Researcher: The surface this antibody Fv covers is mostly short helices and loops, on a bacterial pyridoxamine 5'-phosphate oxidase N-terminal domain-containing protein.

The target sequence: MSDLKRRIFDVAKELQLINVATITADGKPWVRYVMAKADSDLVFRFCTSLGSRKVDHIKKTPYVHISMGVANFETAKNWLQVQASAEVSMDRKERHSFWFDELKNYFSGPDDPDYCIVIARPSRIEFGTMGSMVPEVWEAGR

The starting heavy and light chains: VH: EVQLVESGGGLVQPKGSLKLSCAASGFIFMFHHMNWVRQAPGKGLEWVARIKNMFDDYVTYYADSVKDRFTISRDDSQSMLYLQMNNLKTEDTAMYYCVRGMSKYWGQGTSVTVSS VL: DIQMTQSPASLSASVGETVTITCRASGNIENNVAWFQQKQGKSPQLLVYNADYLLDGVPSRFSGSGSGTQYSLKINSLQPEDFGSYYCQHPTASSTTFGGGTKLEIK

Backbone model:
Amino acid sequence: MSDLKRRIFDVAKELQLINVATITADGKPWVRYVMAKADSDLVFRFCTSLGSRKVDHIKKTPYVHISMGVANFETAKNWLQVQASAEVSMDRKERHSFWFDELKNYFSGPDDPDYCIVIARPSRIEFGTMGSMVPEVWEAGR
Amino acid sequence: EVQLVESGGGLVQPKGSLKLSCAASGFIFMFHHMNWVRQAPGKGLEWVARIKNMFDDYVTYYADSVKDRFTISRDDSQSMLYLQMNNLKTEDTAMYYCVRGMSKYWGQGTSVTVSS
Amino acid sequence: DIQMTQSPASLSASVGETVTITCRASGNIENNVAWFQQKQGKSPQLLVYNADYLLDGVPSRFSGSGSGTQYSLKINSLQPEDFGSYYCQHPTASSTTFGGGTKLEIK
């Protein structure tokens, strides 16, 4: 794992609240909070309801942008801007692997037919550092 | 356990109005999209209307057969779903079901009869 | 809008037989189809979602299959409690479409 890839993973590996942008049917951005994390291959996952409009956006136009790593500027050190393709998955392994107990407030369990996982595969990630004007760039396939 | 209990059905004359209610319990209502589905006597299932959850800004959708006559609404503080039915027609005669999300959970239905 | 054409409209079978009910979508629905059972005088009950995922508690004699525009519900070794009506369903964010239904009657 390259040093940049490892540092990106260190920011994204723990489940956390992030912003994800989707593209509406008329080509406009739409952003919301989701709970997400990445694996060591930098694949990002978040859960949502199959009936939500973000799912419809992704099924029609399968690109997302993710912003994560900062709660406020006073504590900010590193952050990510993630350009990715996305897919909506009903796969049982994906749903069971992502499941955490707080989700029982929203779904009856990991097999709830409303529960789905969005898998976002980055093409480009910008790694920002406080005090630097230029991000470090990770690109898939390099 | 999830429960959905419809009420407000009855006999009504054509061009009349009726308001159906659905009391929800056993889940956090504001997180769920909600639907009305109807079934005319001896006929199949017909989706009527949907209201999205708080995170989708409560956007509503209607079947063409009821558009501009029916209004779906919700009260998240009371866990209630509503269907206001105006300008009723005899073809609106049906059992009306309250349905959560992608349709795992259904109420028992409330019967509406539109006849003179 | 996607239309769902369900067949047959009615079906007679004996206990122990195997039956298949089909739904054809007017366009590719990418496995976004559910199957419901409705017994006389009762609310519909979900059996299968996402084309072939059997809901917990549904007997294993039920199975879903298909892809693209063609989907099926199969019931192996029919039991007395399996007689009733069956519906396929395709939901989207903005609407839901049901098939016309299949009435499964005891022969």

Modeller: Every structure and binding outcome here is a prediction from a modelled interface, with nothing measured. Residues are numbered sequentially along each chain rather than by an antibody scheme. The starting design is our first lead.

Researcher: Take valine in place of heavy Ile28, which rests against target Asn105, with arginine in place of heavy His33, which lies against target Gly51 and hydrogen bonds to its backbone. What do you expect that to do to binding?

Modeller: Probably weaken it greatly. The variant has no reliable pose, so its contacts are unknown. Arginine may be too long for a spot so near the target backbone, but this pair alone cannot assign blame.

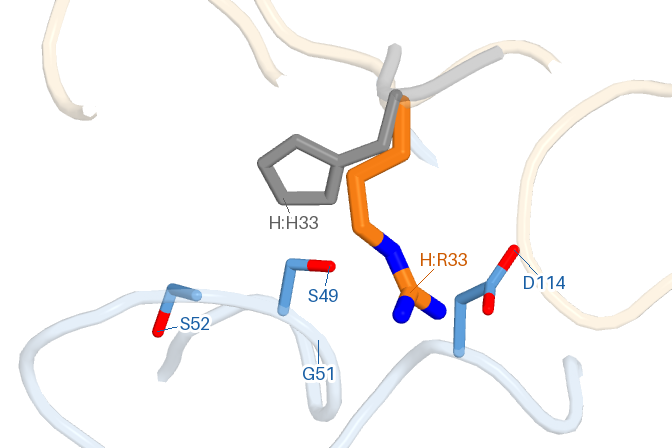
Arginine in place of heavy His33 near target Gly51 and Ser52, with the old side chain gray, the new one orange and target residues blue. The close-ups each come from a single predicted structure, whose polar contacts are dashed; the text counts only contacts that most of the models share.

Researcher: I only have budget for improvements. Does valine in place of heavy Ile28, next to target Asn105, qualify by itself?

Modeller: It doesn't; predicted binding is flat, and isoleucine stays. Valine touches target Asn105 and Tyr106 and makes a backbone-to-backbone hydrogen bond with Asn105, while heavy Tyr105 gains a hydrogen bond to target Ser108. Since valine is tolerated, Arg33 is the likely cause of the previous loss.

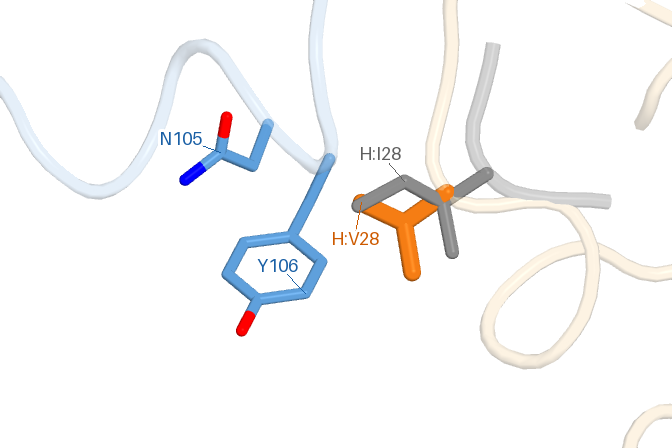
Valine in place of heavy Ile28, with target Asn105 and Tyr106.

Researcher: Heavy Asp57 forms a salt bridge with target Arg53. Light Tyr49, a framework residue, sits against target Met90, Arg95 and Pro113, hydrogen bonding to Arg95 and the Asp111 backbone. Does glycine in place of Asp57, with phenylalanine in place of Tyr49, reduce affinity?

Modeller: Yes, predicted affinity decreases, and the pose is uncertain. Glycine removes a negative charge and phenylalanine removes a hydroxyl, so either lost polar contact could be responsible.

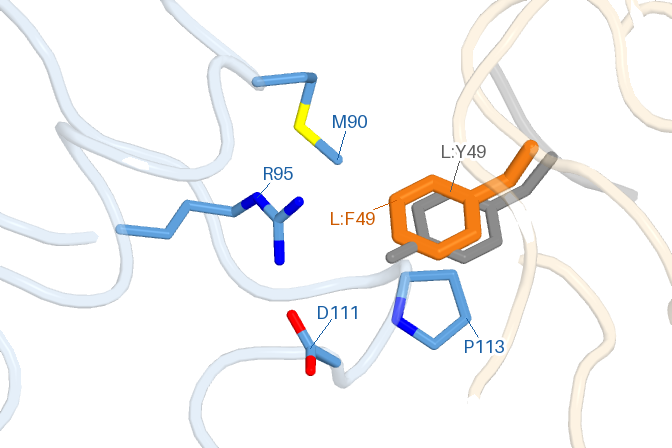
Phenylalanine in place of light Tyr49, with target Met90, Arg95, Asp111 and Pro113.

Researcher: Heavy Asp56 also pairs with the charge of target Arg53, lying against it and hydrogen bonding to its backbone. Does glutamine in place of heavy Asp56, with tryptophan in place of light Tyr49, leave binding intact?

Modeller: No, it severely impairs predicted binding, and no trustworthy pose emerges. Glutamine cannot form a salt bridge, and tryptophan is bulkier than tyrosine and lacks its hydroxyl. Both are plausible causes.

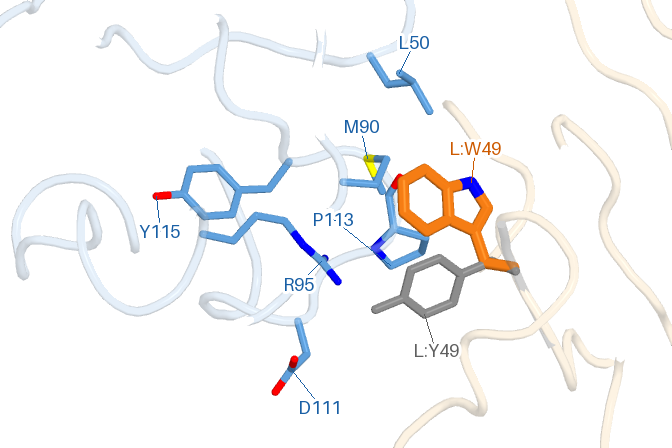
Tryptophan in place of light Tyr49, overlaid on the lead's pose, with target Met90, Arg95, Asp111 and Pro113.

Researcher: Next is leucine in place of heavy Phe55, whose backbone hydrogen bonds to target Arg53, again with phenylalanine in place of light Tyr49. Is this variant a poorer binder than the current lead?

Modeller: Yes, a much poorer one in the prediction, with no dependable pose. Leucine keeps the backbone groups, so that bond offers no obvious explanation. Every variant replacing light Tyr49 has lost ground, which suggests it matters, though each carries another mutation.

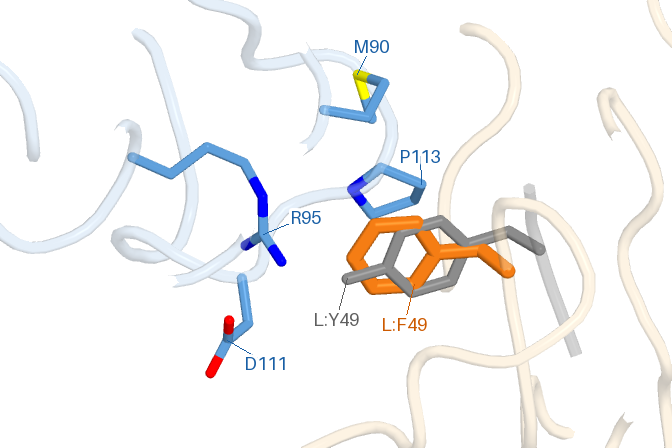
Phenylalanine in place of light Tyr49, beside target Met90, Arg95, Asp111 and Pro113.

Researcher: Heavy His32 hydrogen bonds to the backbone of target Tyr106. Light Tyr53 does so with target Met90 and lies against Met90 and Arg92. Before I order tyrosine in place of His32 with tryptophan in place of Tyr53, do they hurt binding?

Modeller: Yes, predicted binding suffers badly, and the placement is unreliable. Both mutations enlarge a ring and move its polar atoms, which could spoil hydrogen bonds to the target backbone.

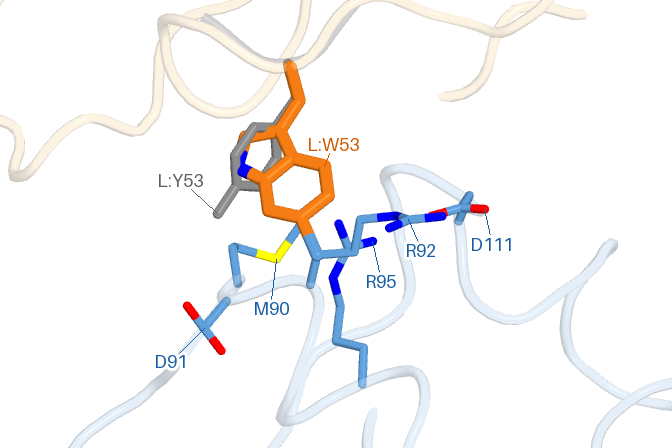
Tryptophan in place of light Tyr53, with target Met90, Arg92 and Arg95.

Researcher: What would you expect from tyrosine in place of heavy Phe31, which contacts target Tyr106, plus aspartate in place of heavy His33, the partner of target Gly51?

Modeller: Probably stronger binding, so this becomes the current lead. Tyr31 covers target Asn105 as well as Tyr106, while Asp33 only grazes Gly51. Heavy Phe55 now rests on Tyr106 and loses its backbone bond to target Arg53. Broader aromatic packing may help, as might a short acid near this basic stretch of the target, but I cannot separate the two.

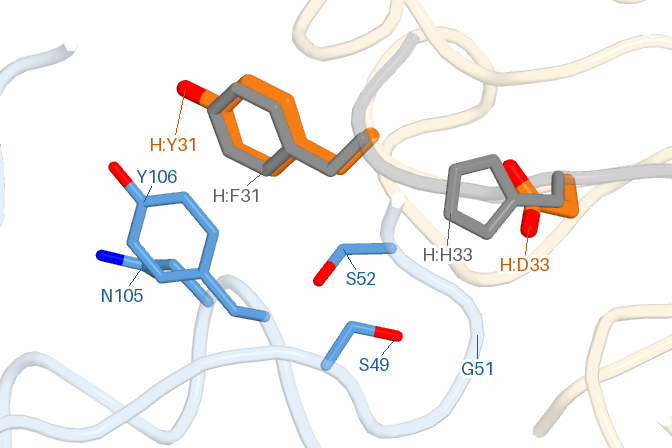
Tyrosine in place of heavy Phe31 and aspartate in place of heavy His33, with target Gly51, Asn105 and Tyr106.

Researcher: In this lead, heavy Arg100 just brushes target Asp112. Light Tyr53 contacts target Met90, Arg92 and Arg95, hydrogen bonding to the backbones of the first two. Does glutamine in place of Arg100, with tryptophan in place of Tyr53, earn a place in my budget?

Modeller: It doesn't; predicted binding falls sharply, without a credible pose. Both variants containing light Trp53 fare badly, so I suspect tyrosine fits better there. Losing the charge of heavy Arg100, which bridges to target Asp112 in the starting design, could also contribute.

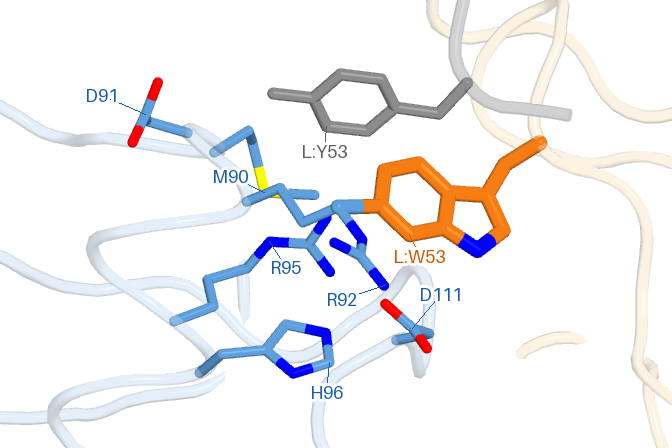
Tryptophan in place of light Tyr53, beside target Met90, Arg92 and Arg95.

Researcher: Does asparagine in place of heavy Tyr31, the ring against target Asn105 and Tyr106, reduce affinity?

Modeller: Yes, modelled affinity decreases. Asparagine still touches Tyr106 and makes a hydrogen bond to the Asn105 backbone. With only this mutation present, the inference is that a broad ring is worth more here than that bond.

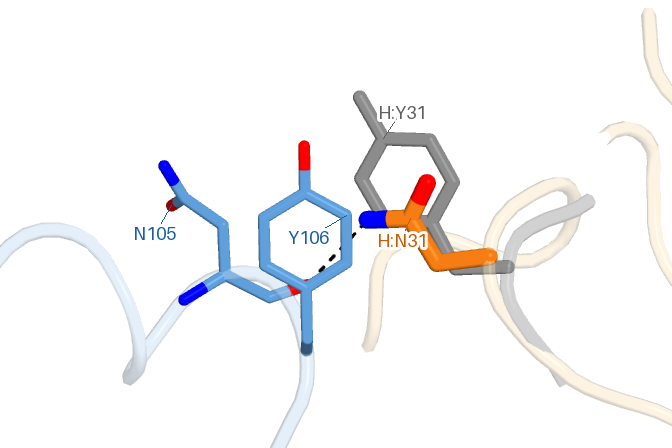
Asparagine in place of heavy Tyr31, with target Asn105 and Tyr106.

Researcher: Heavy Tyr105 skims target Ser108, and light Leu55 skims target Pro113. Does leucine in place of heavy Tyr105, with phenylalanine in place of light Leu55, leave binding intact?

Modeller: No, the predicted damage is large, and the pose is unresolved. Such faint contacts don't explain it. These residues may support neighbouring loops or the pairing of the chains.

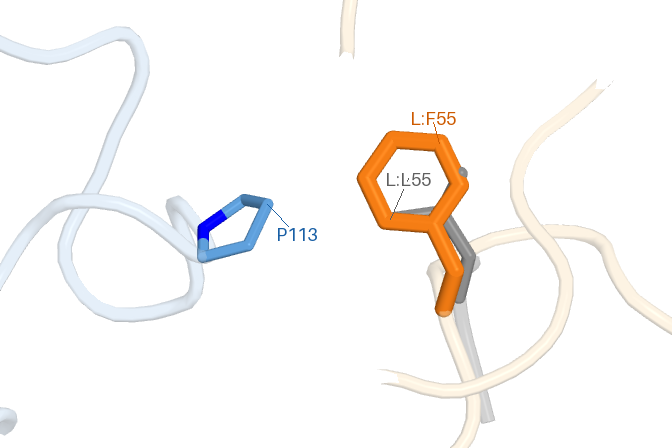
Phenylalanine in place of light Leu55, with target Pro113.

Researcher: Consider glycine in place of heavy Phe55, which leans on target Tyr106, and glycine in place of light Ser94, in faint contact with target Asp56. Is that a poorer binder?

Modeller: Yes, far poorer as modelled. Heavy Gly55 regains the backbone bond to target Arg53 but has no ring for Tyr106, and light Gly94 makes no lasting contact. Lost packing may be the cost, and the glycines may also loosen their loops.

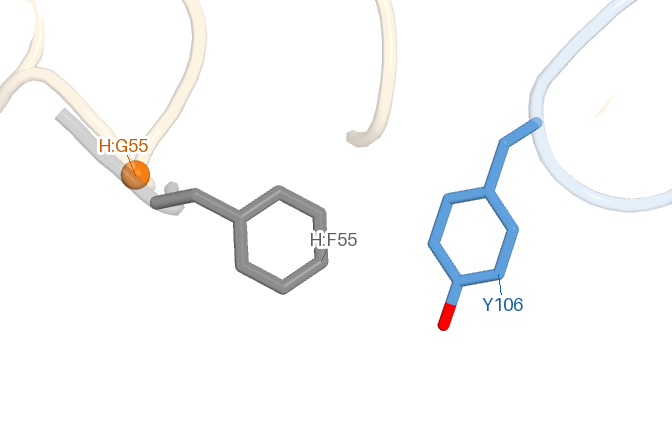
Glycine in place of heavy Phe55, with target Tyr106.

Researcher: Heavy Gly101, in the third heavy loop, has no consistent target contact. Before asparagine in place of Gly101 goes on the order sheet, does it hurt?

Modeller: No, it is predicted to help, and it joins the current lead. Asn101 just reaches target Asp114, while light Tyr49 stops packing against target Arg95. An amide suits a neighbouring carboxylate, and replacing glycine may steady the loop, but so light a contact is an incomplete explanation.

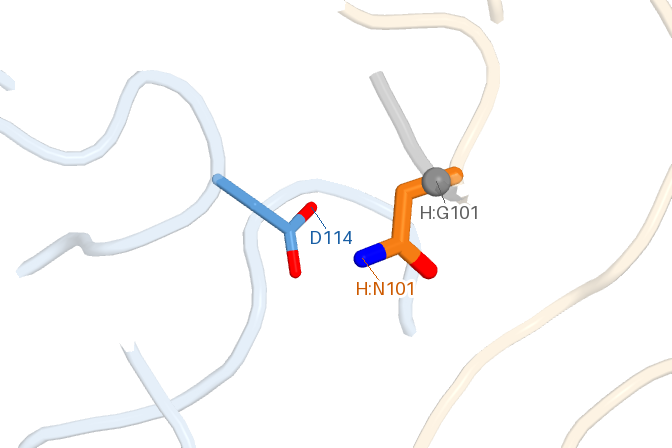
Asparagine in place of heavy Gly101, with target Asp114.

Researcher: What do you expect from isoleucine in place of heavy Met54, which has no regular target contact, and threonine in place of heavy Lys104, which grazes target Ser108?

Modeller: Probably stronger binding again, and both carry forward. Ile54 still makes no steady contact, Thr104 lightly touches target Pro113, and heavy Met102 gains packing against target Leu50. The branched side chains may shape their loops favorably, though the contacts don't show which mutation matters.

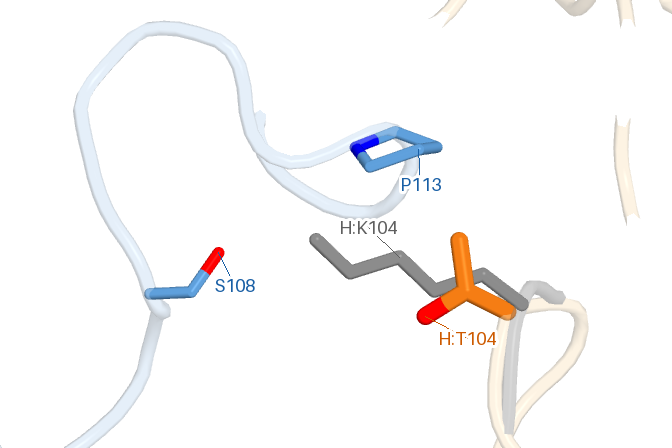
Threonine in place of heavy Lys104, with target Ser108 and Pro113.

Researcher: Heavy Asn101 now lies against target Asp114 and hydrogen bonds to it, and heavy Met102 rests on target Leu50 and Gly51. Does tyrosine in place of Asn101, with histidine in place of Met102, qualify as an improvement?

Modeller: It doesn't; predicted binding goes down. Tyr101 contacts target Gly51 and Asp114 without the hydrogen bond, and His102 shifts to target Pro113 and Asp114. The rings apparently fail to make up for the lost amide bond, the nonpolar contact with Leu50, or both.

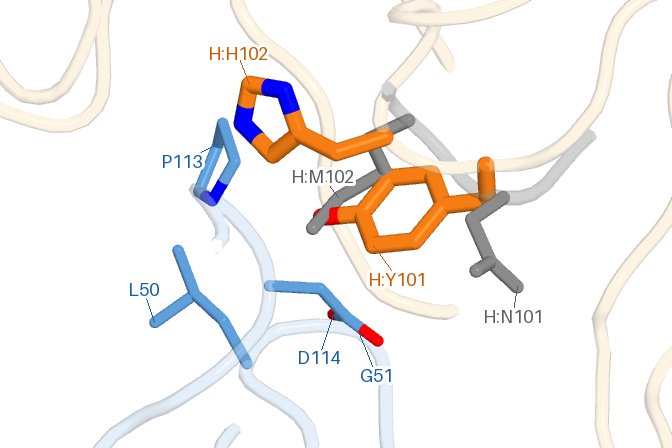
Tyrosine in place of heavy Asn101 and histidine in place of heavy Met102, with target Leu50, Gly51, Pro113 and Asp114.

Researcher: Heavy Lys52 hydrogen bonds to the backbone of target Gly51, and light Asn32 brushes target Leu50 and Lys59. Does histidine in place of Lys52, with aspartate in place of Asn32, reduce affinity?

Modeller: No, predicted affinity increases, and both are kept. Light Asp32 forms a salt bridge with target Lys59. Heavy His52 only grazes Gly51, but heavy Asp56 gains contact with target Ser52, and heavy Val59 with target Arg53. Adding an acid and removing a lysine both plausibly suit this basic region, so neither gets sole credit.

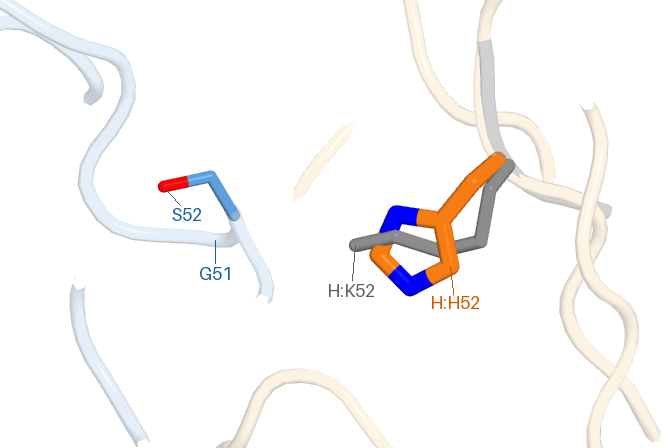
Histidine in place of heavy Lys52, with target Gly51 and Ser52.

Researcher: Which design comes out best overall?

Modeller: That last variant, which has a confident pose and is predicted to bind far better than the start. It carries heavy Tyr31, Asp33, His52, Ile54, Asn101 and Thr104, plus light Asp32.

Its sequences: VH: EVQLVESGGGLVQPKGSLKLSCAASGFIFMYHDMNWVRQAPGKGLEWVARIHNIFDDYVTYYADSVKDRFTISRDDSQSMLYLQMNNLKTEDTAMYYCVRNMSTYWGQGTSVTVSS VL: DIQMTQSPASLSASVGETVTITCRASGNIENDVAWFQQKQGKSPQLLVYNADYLLDGVPSRFSGSGSGTQYSLKINSLQPEDFGSYYCQHPTASSTTFGGGTKLEIK

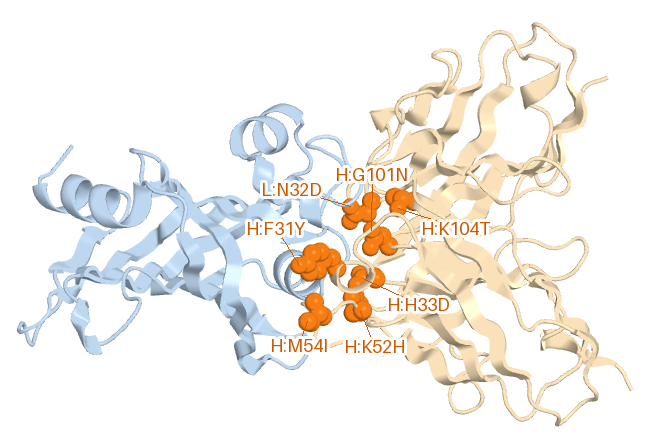
The whole final complex, with the target pale blue, the binder pale orange and side chains that differ from the start as orange spheres.

Researcher: So what does this target want from a binder?

Modeller: The predictions favor acids facing its basic residues: heavy Asp56 and Asp57 at target Arg53, and light Asp32 at target Lys59. They favor rings at heavy 31 and 55 against target Tyr106, and a small amide at heavy 101 beside target Asp114. Light Tyr49 and Tyr53 combine packing around target Met90, Arg92 and Pro113 with hydrogen bonds to the target backbone. Heavy 28 accepts isoleucine or valine.

They disfavor arginine at heavy 33 and asparagine at heavy 31. On less certain evidence from paired mutations, they also argue against replacing either of those light tyrosines, removing the acids at heavy 56 and 57, shrinking heavy Phe55, or putting rings at heavy 101 and 102.